Mutating a minibinder against a bacterial DUF2862 domain-containing protein

The target, a DUF2862 domain-containing protein or one domain of it: MNATTKTNRRLTPGTQVVSREDGEPGRIVRVCTFRRNGIDAWSYLVDTAAGREIWEVGELFVPTQA

The starting binder, 86 residues long: NEENAPVSEDVKARLRRIMAALEGADEEEARRALDETERIYREAGIKNSKVKRLLQRARDYIDDPNPDVDAVIVLLERIARRLIAQ

Here is the predicted structure of the unmutated complex.
């Protein structure tokens, strides 16, 4: 399936992102999926200068105009 | 309930041991580390929305029928680092 082309709901590995809380830049390593009550959800494993972190979809943005 | 208290040296030492134990941790070890980290969070009265979210996310992952143990480990390492810096 075309995860990034289909919806922009899931970012692909390698995508540059920025934390909404800290302004910290990062790069998507992979999508981390889980289910809560049978509903698919995900966060991102992100590589940052401070190490690897898990960021929620709402905690980051893609600086696509940069 | 102490919103701005830094964690004690004893708590920091415990968190560093959690981080060390997380290298190569399996699901049971990650779950125990999560339980202990949640206890530390509550007992220290920490009010940090990002740490709270990371804890809830780690619980979601470990509770999944197919747990992403690596994600739990990354979350716990980040949580410990933030608490130690506090």
């Amino acid at each position: 399936m075309n995860a990034t082309t289909k919806t922009n709901r899931r970012l692909t590995p390698g995508t540059q992102v920025v934390s909404r809380e800290d302004g910290e830049p990062g790069r998507i390593v992979r999508v981390c999926t889980f289910r809560r009550n049978g509903i698919d959800a995900w966060s991102y494993l992100v590589d940052t200068a401070a190490g690897r972190e898990i960021w929620e979809v709402g905690e980051l943005f893609v600086p696509t105009q940069a | 309930n102490e919103e701005n208290a830094p964690v004690s040296e004893d708590v920091k030492a415990r968190l560093r041991r959690i981080m060390a134990a997380l290298e190569g941790a399996d699901e049971e070890e990650a779950r125990r580390a999560l339980d202990e980290t949640e206890r530390i969070y509550r007992e220290a009265g920490i009010k940090n929305s990002k740490v709270k979210r990371l804890l809830q996310r780690a619980r979601d992952y470990i509770d999944d029928p197919n747990p992403d143990v690596d994600a739990v480990i990354v979350l716990l390492e980040r949580i410990a680092r933030r608490l130690i810096a506090q």

The site lay mostly on the target's strands. Binder helix 3 covered target C32, T33 and F34, while helix 4 lay against target L45 and the stretch from R52 to I54. Charged target residues, including R30, R36 and E56, bordered these patches. Every structure here, and every gain, loss or lack of change, was computed rather than measured. Each step was compared with the reference, meaning the best design so far, initially the starting binder.

Step 1 was Y61→N, and the bottom line was poorer predicted binding. On binder helix 3, Y61 had rested against target C32, T33 and F34 and hydrogen-bonded to the backbone of C32. The variant could not be placed reliably, so its contacts were unknown. Asparagine can form hydrogen bonds, but it probably lacked the ring's reach and packing surface.

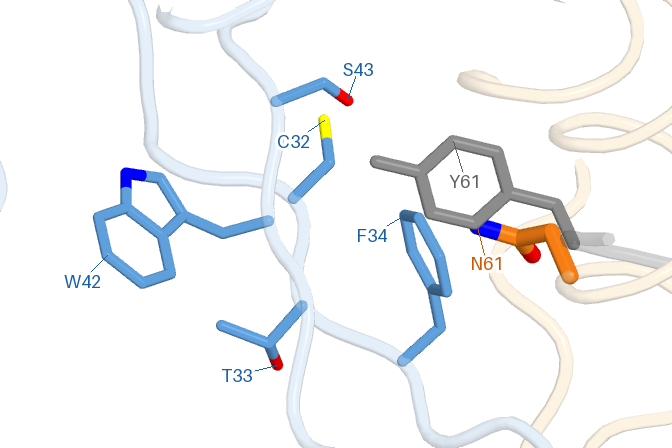
Y61→N, with the old side chain in gray, the new one in orange, and target C32, T33, F34, W42 and S43 in blue. Dashes in these pictures mark polar contacts in a single prediction; a bond that most other predictions lack is treated as absent in the text.

Step 2 tried Y61→T, and the computed verdict was detrimental. Again there was no trustworthy pose. Threonine offers a hydroxyl and a methyl group, but both sit close to the backbone, presumably too close to cover target C32 through F34 as tyrosine had.

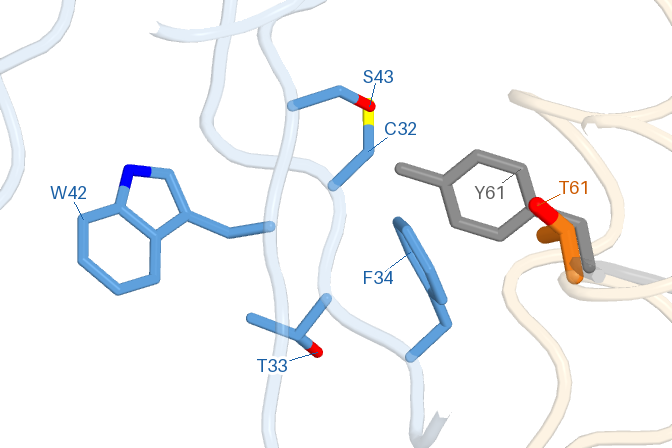
Y61→T beside target C32, T33, F34, W42 and S43.

Step 3, R78→Y on helix 4, was expected to strengthen the complex. The arginine had only grazed target E53, whereas tyrosine packed against it, and binder Y61 gained a hydrogen bond to target S43. Real packing may have been worth more than a positive charge that formed no salt bridge. This variant became the reference.

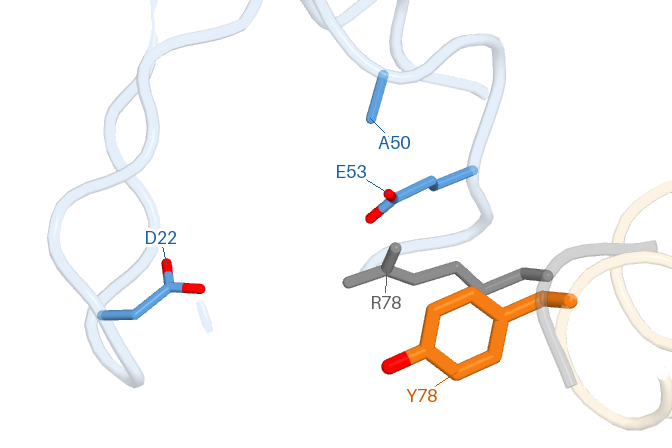
R78→Y with target D22, A50 and E53.

Step 4 made Y61→S in the binder, and predicted binding worsened greatly. The reference tyrosine both covered target C32 through F34 and hydrogen-bonded to C32 and S43. The serine variant had no dependable placement. With three small polar replacements faring worse, the likely lesson was that hydrogen-bonding ability could not stand in for the large aromatic ring.

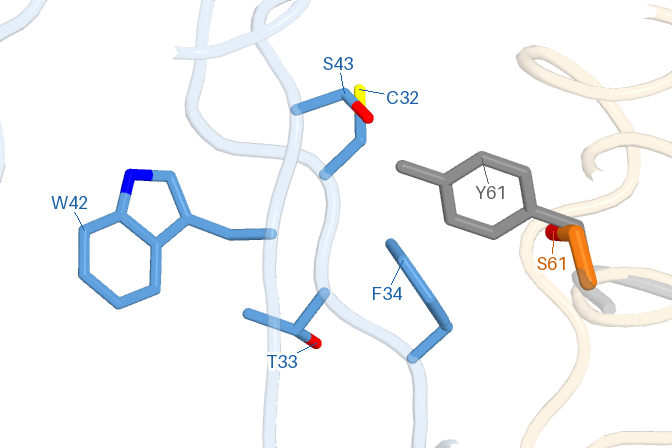
Y61→S, laid onto the earlier design's pose, with target C32, T33, F34, W42 and S43.

With V74→I in step 5, the modelled affinity fell. V74, on helix 4, had nestled among target L45, R52, E53 and I54. Isoleucine adds just one carbon, which may have been too much for a snug site, although the pose was too uncertain to show a clash.

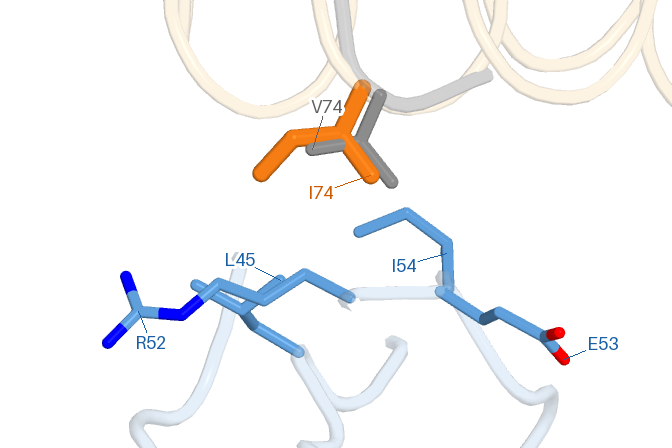
V74→I among target L45, R52, E53 and I54.

Step 6, A71→G, seemed to hurt predicted binding badly. The alanine's methyl group, also on helix 4, had touched target C32, and the variant gave no reliable complex. Glycine removes that methyl and tends to destabilize helices, so either effect could have contributed.

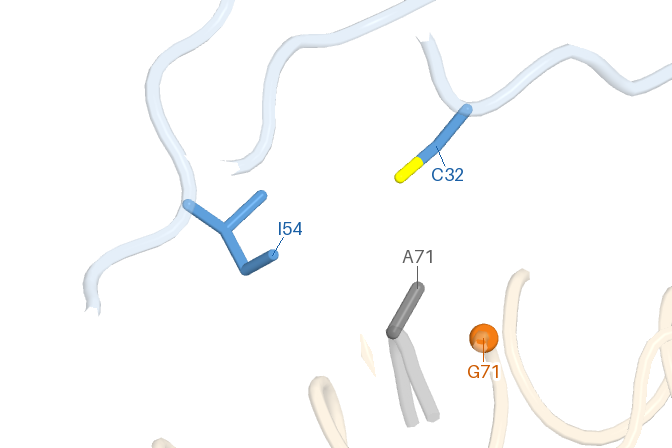
A71→G next to target C32 and I54.

Step 7 was R57→E, which came down to much poorer predicted binding. From helix 3, R57 had packed against target F34 and E56 and formed a salt bridge with E56, despite lying near the positive target R36. The variant's pose was unresolved. Glutamate might have suited R36, but turning attraction to E56 into repulsion plausibly mattered more.

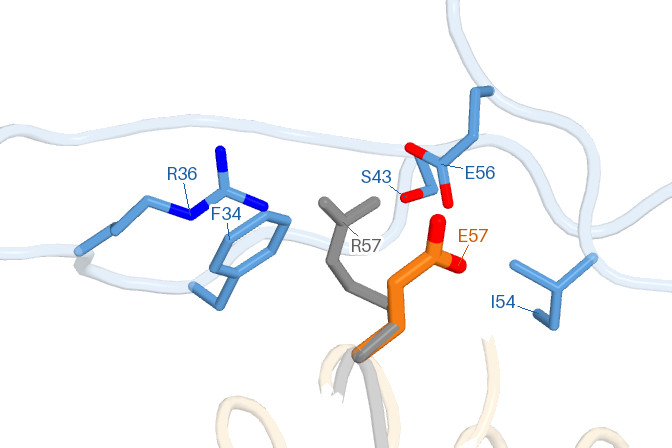
R57→E, laid onto the earlier design's pose, with target F34, R36, S43, I54 and E56.

Step 8 tested Y78→Q, and the computed verdict was strongly beneficial. Glutamine kept the packing against target E53 and added a hydrogen bond to the backbone of target I54. Binder R81 gained a hydrogen bond to the target R52 backbone and a salt bridge with E53, while binder R82 paired with target E21. A slim side chain ending in an amide is a natural partner for exposed strand backbone, and it may have let this end of helix 4 settle closer. Q78 was carried forward.

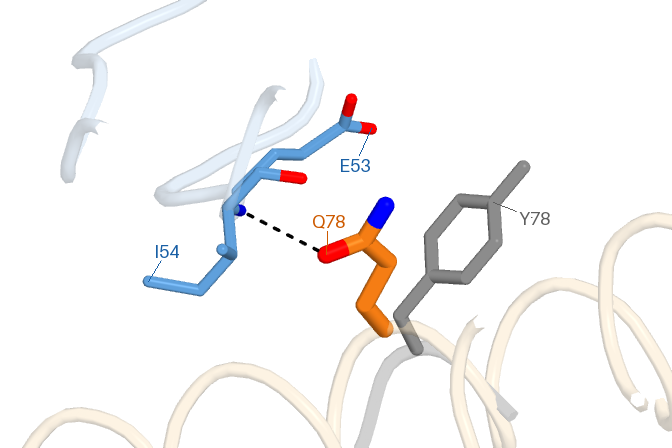
Y78→Q alongside target E53 and I54.

Step 9, Q78→W, was expected to weaken the complex. Tryptophan still leaned on target E53 but made no hydrogen bond to I54. Binder R81 lost its links to target R52 and E53, and binder R57 stopped packing against target E56. Position 78 apparently rewarded a well-placed amide more than a large surface.

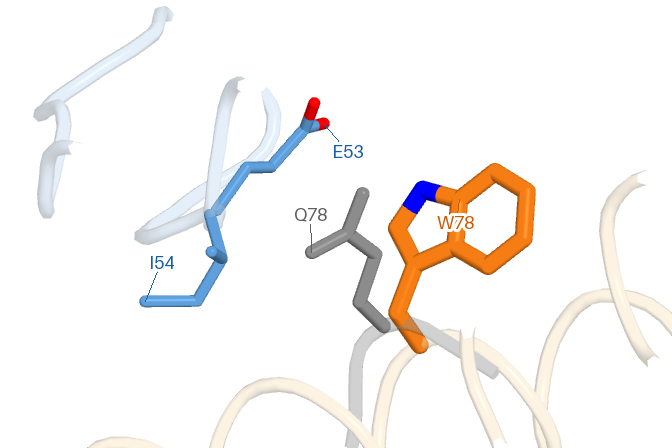
Q78→W alongside target E53 and I54.

Step 10 made D70→E on binder helix 4, and predicted binding improved. Aspartate had scarcely reached target R30, while glutamate formed salt bridges with target R30 and R52. The charge was unchanged, so the extra methylene's reach was the likely cause. Target E21 also traded its salt bridge with binder R82 for one with binder R53. The reference now carried E70 and Q78.

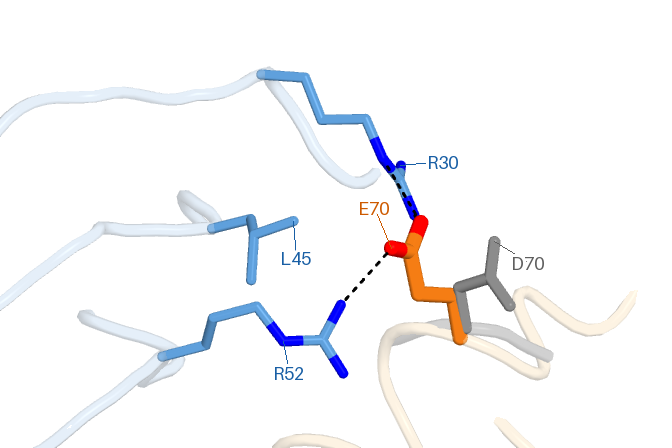
D70→E with target R30, L45 and R52.

With D64→W in step 11, the modelled affinity dropped. In the loop between binder helices 3 and 4, D64 had contacted target F34 and hydrogen-bonded to the backbone of target R35. Tryptophan packed against both but gave up the bond. Binder R57 left target F34 and gained links to the I54 backbone and E59, while binder K50 lost its salt bridge with target E59. The added bulk apparently did not repay the lost bond and the rearrangement.

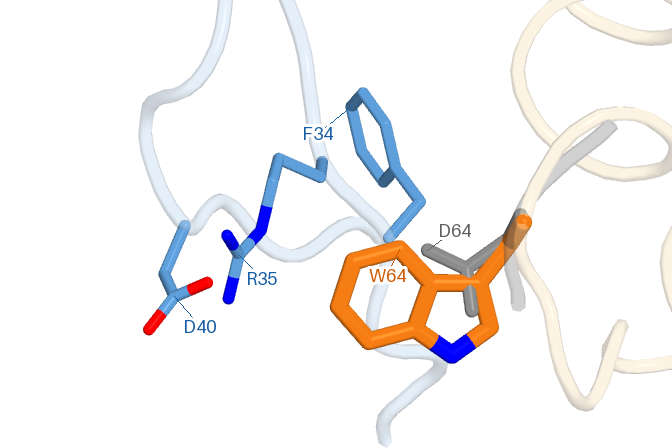
D64→W near target F34, R35 and D40.

Step 12 tried V74→T, and the computed verdict was inconsequential. Threonine, nearly the same shape as valine, kept the contacts with target L45, R52, E53 and I54. Target E21 switched from binder R53 to R82, and binder R81 lost a hydrogen bond to the target A50 backbone. Set beside isoleucine, which was tested on an earlier reference, this suggested that size mattered more here than strict hydrophobicity. V74 stayed.

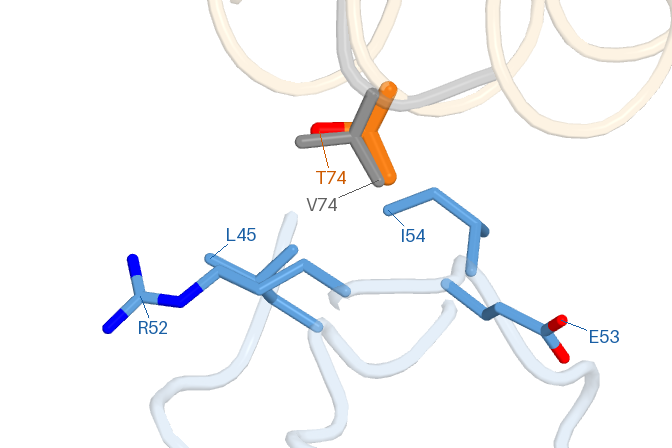
V74→T among target L45, R52, E53 and I54.

Step 13, E77→M on helix 4, was expected to leave the complex about as stable as before. E77 had formed a salt bridge with target R52, whereas methionine found no lasting partner, and binder R81 again let go of target A50. Perhaps the bridge was dispensable because binder E70 already paired with R52. The reference was unchanged.

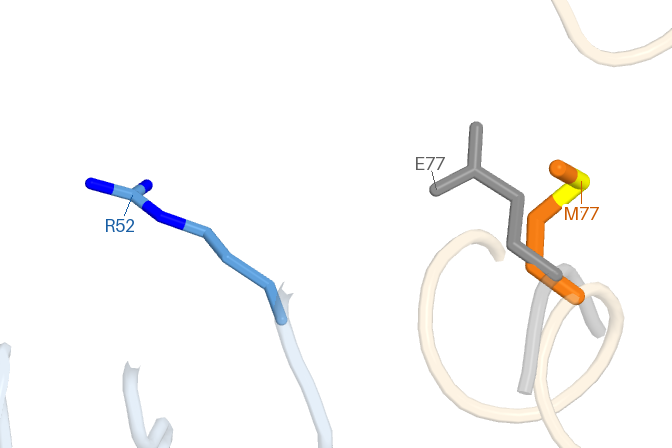
E77→M with target R52.

Step 14, E77→D, seemed not to matter for predicted binding. The shorter acid kept the charge but lost the bridge to target R52, supporting the idea that this pairing added little. Target E21 exchanged its bridges with binder K50 and R53 for one with binder R82. E77 was retained.

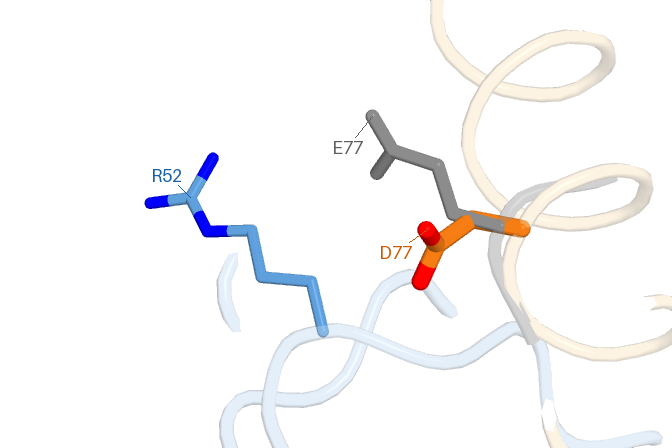
E77→D with target R52.

Step 15 was A71→V, and the upshot was poorer predicted binding. Valine kept the contact with target C32 and also reached I54, but binder R57 came off target F34, and target E21 moved from binder R53 to R82. The branched side chain may have wedged the surfaces apart or suited the helix less well. With glycine also worse, alanine looked like the best fit of those tried.

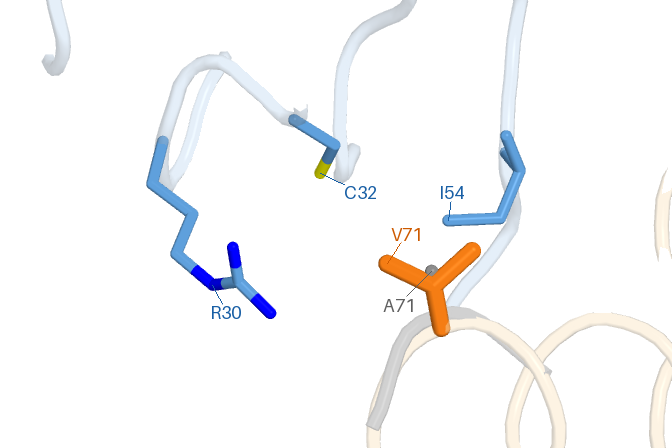
A71→V near target R30, C32 and I54.

Step 16 made E70→N in the binder, and predicted binding worsened. The salt bridges with target R30 and R52 vanished, leaving only glancing contact with R30 and L45, and target E21 again swapped binder R53 for R82. Asparagine is both shorter and neutral. Together with aspartate, it suggested that this position needed a negative charge held far enough out.

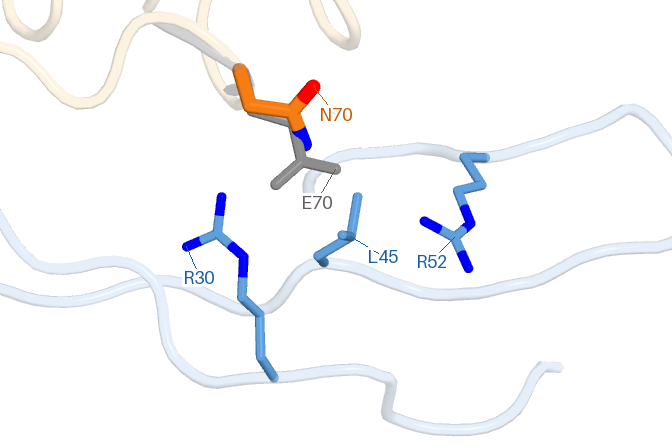
E70→N with target R30, L45 and R52.

With R57→V in step 17, the modelled affinity stayed about where it was. Valine still touched target E56 but lost the salt bridge and the packing against F34, while removing a positive charge near target R36. Binder R53 moved from target E21 to pair with E56, itself coming near R36. Binder K50 also lost its bridge to target E21, and binder R81 its bond to target A50. A neighbouring arginine stepping in could explain why a neutral residue was tolerated although an acid, on an earlier reference, was not. R57 was kept.

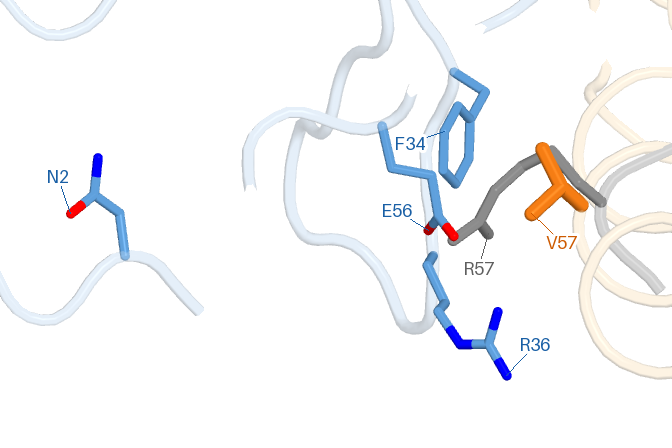
R57→V with target N2, F34, R36 and E56.

Step 18, E36→R on binder helix 2, appeared to make no real difference to predicted binding. Neither side chain held a contact with the target, which probably explained why even a charge reversal was tolerated. Target E21 once more changed from binder R53 to R82, a swap seen in both neutral and worse variants. The mutation was not kept.

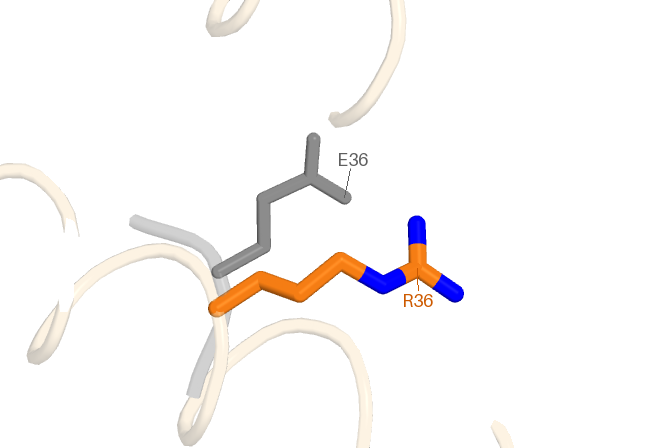
Binder E36→R, with no target residue close enough to be drawn.

The best design overall was the reference set in step 10, which differed from the start by D70→E and R78→Q. Its predicted binding was far better than the start's, and its interface was modelled with confidence.

Its sequence: NEENAPVSEDVKARLRRIMAALEGADEEEARRALDETERIYREAGIKNSKVKRLLQRARDYIDDPNPDVEAVIVLLEQIARRLIAQ

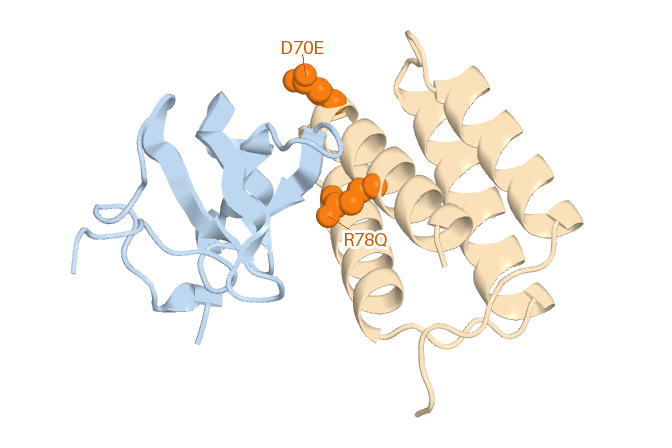
The whole final complex, with the target in pale blue, the binder in pale orange and the side chains that differ from the start as orange spheres.

For this target, the predictions favored a closely fitted core: tyrosine at binder position 61 over target C32 through F34, alanine at 71 against target C32, and a valine-sized residue at 74 beside target L45 and I54. Around that core they favored polar groups with suitable reach, namely glutamine at 78 for the target I54 backbone, glutamate at 70 for target R30 and R52, and aspartate at 64 for the target R35 backbone. Binder positions 36 and 77 tolerated the changes tried, and 57 accepted arginine or valine. The predictions argued against small polar residues at 61, glycine or valine at 71, isoleucine at 74, shorter side chains at 70, tryptophan in place of the backbone-bonding residues at 64 and 78, and an acid at 57 facing target E56.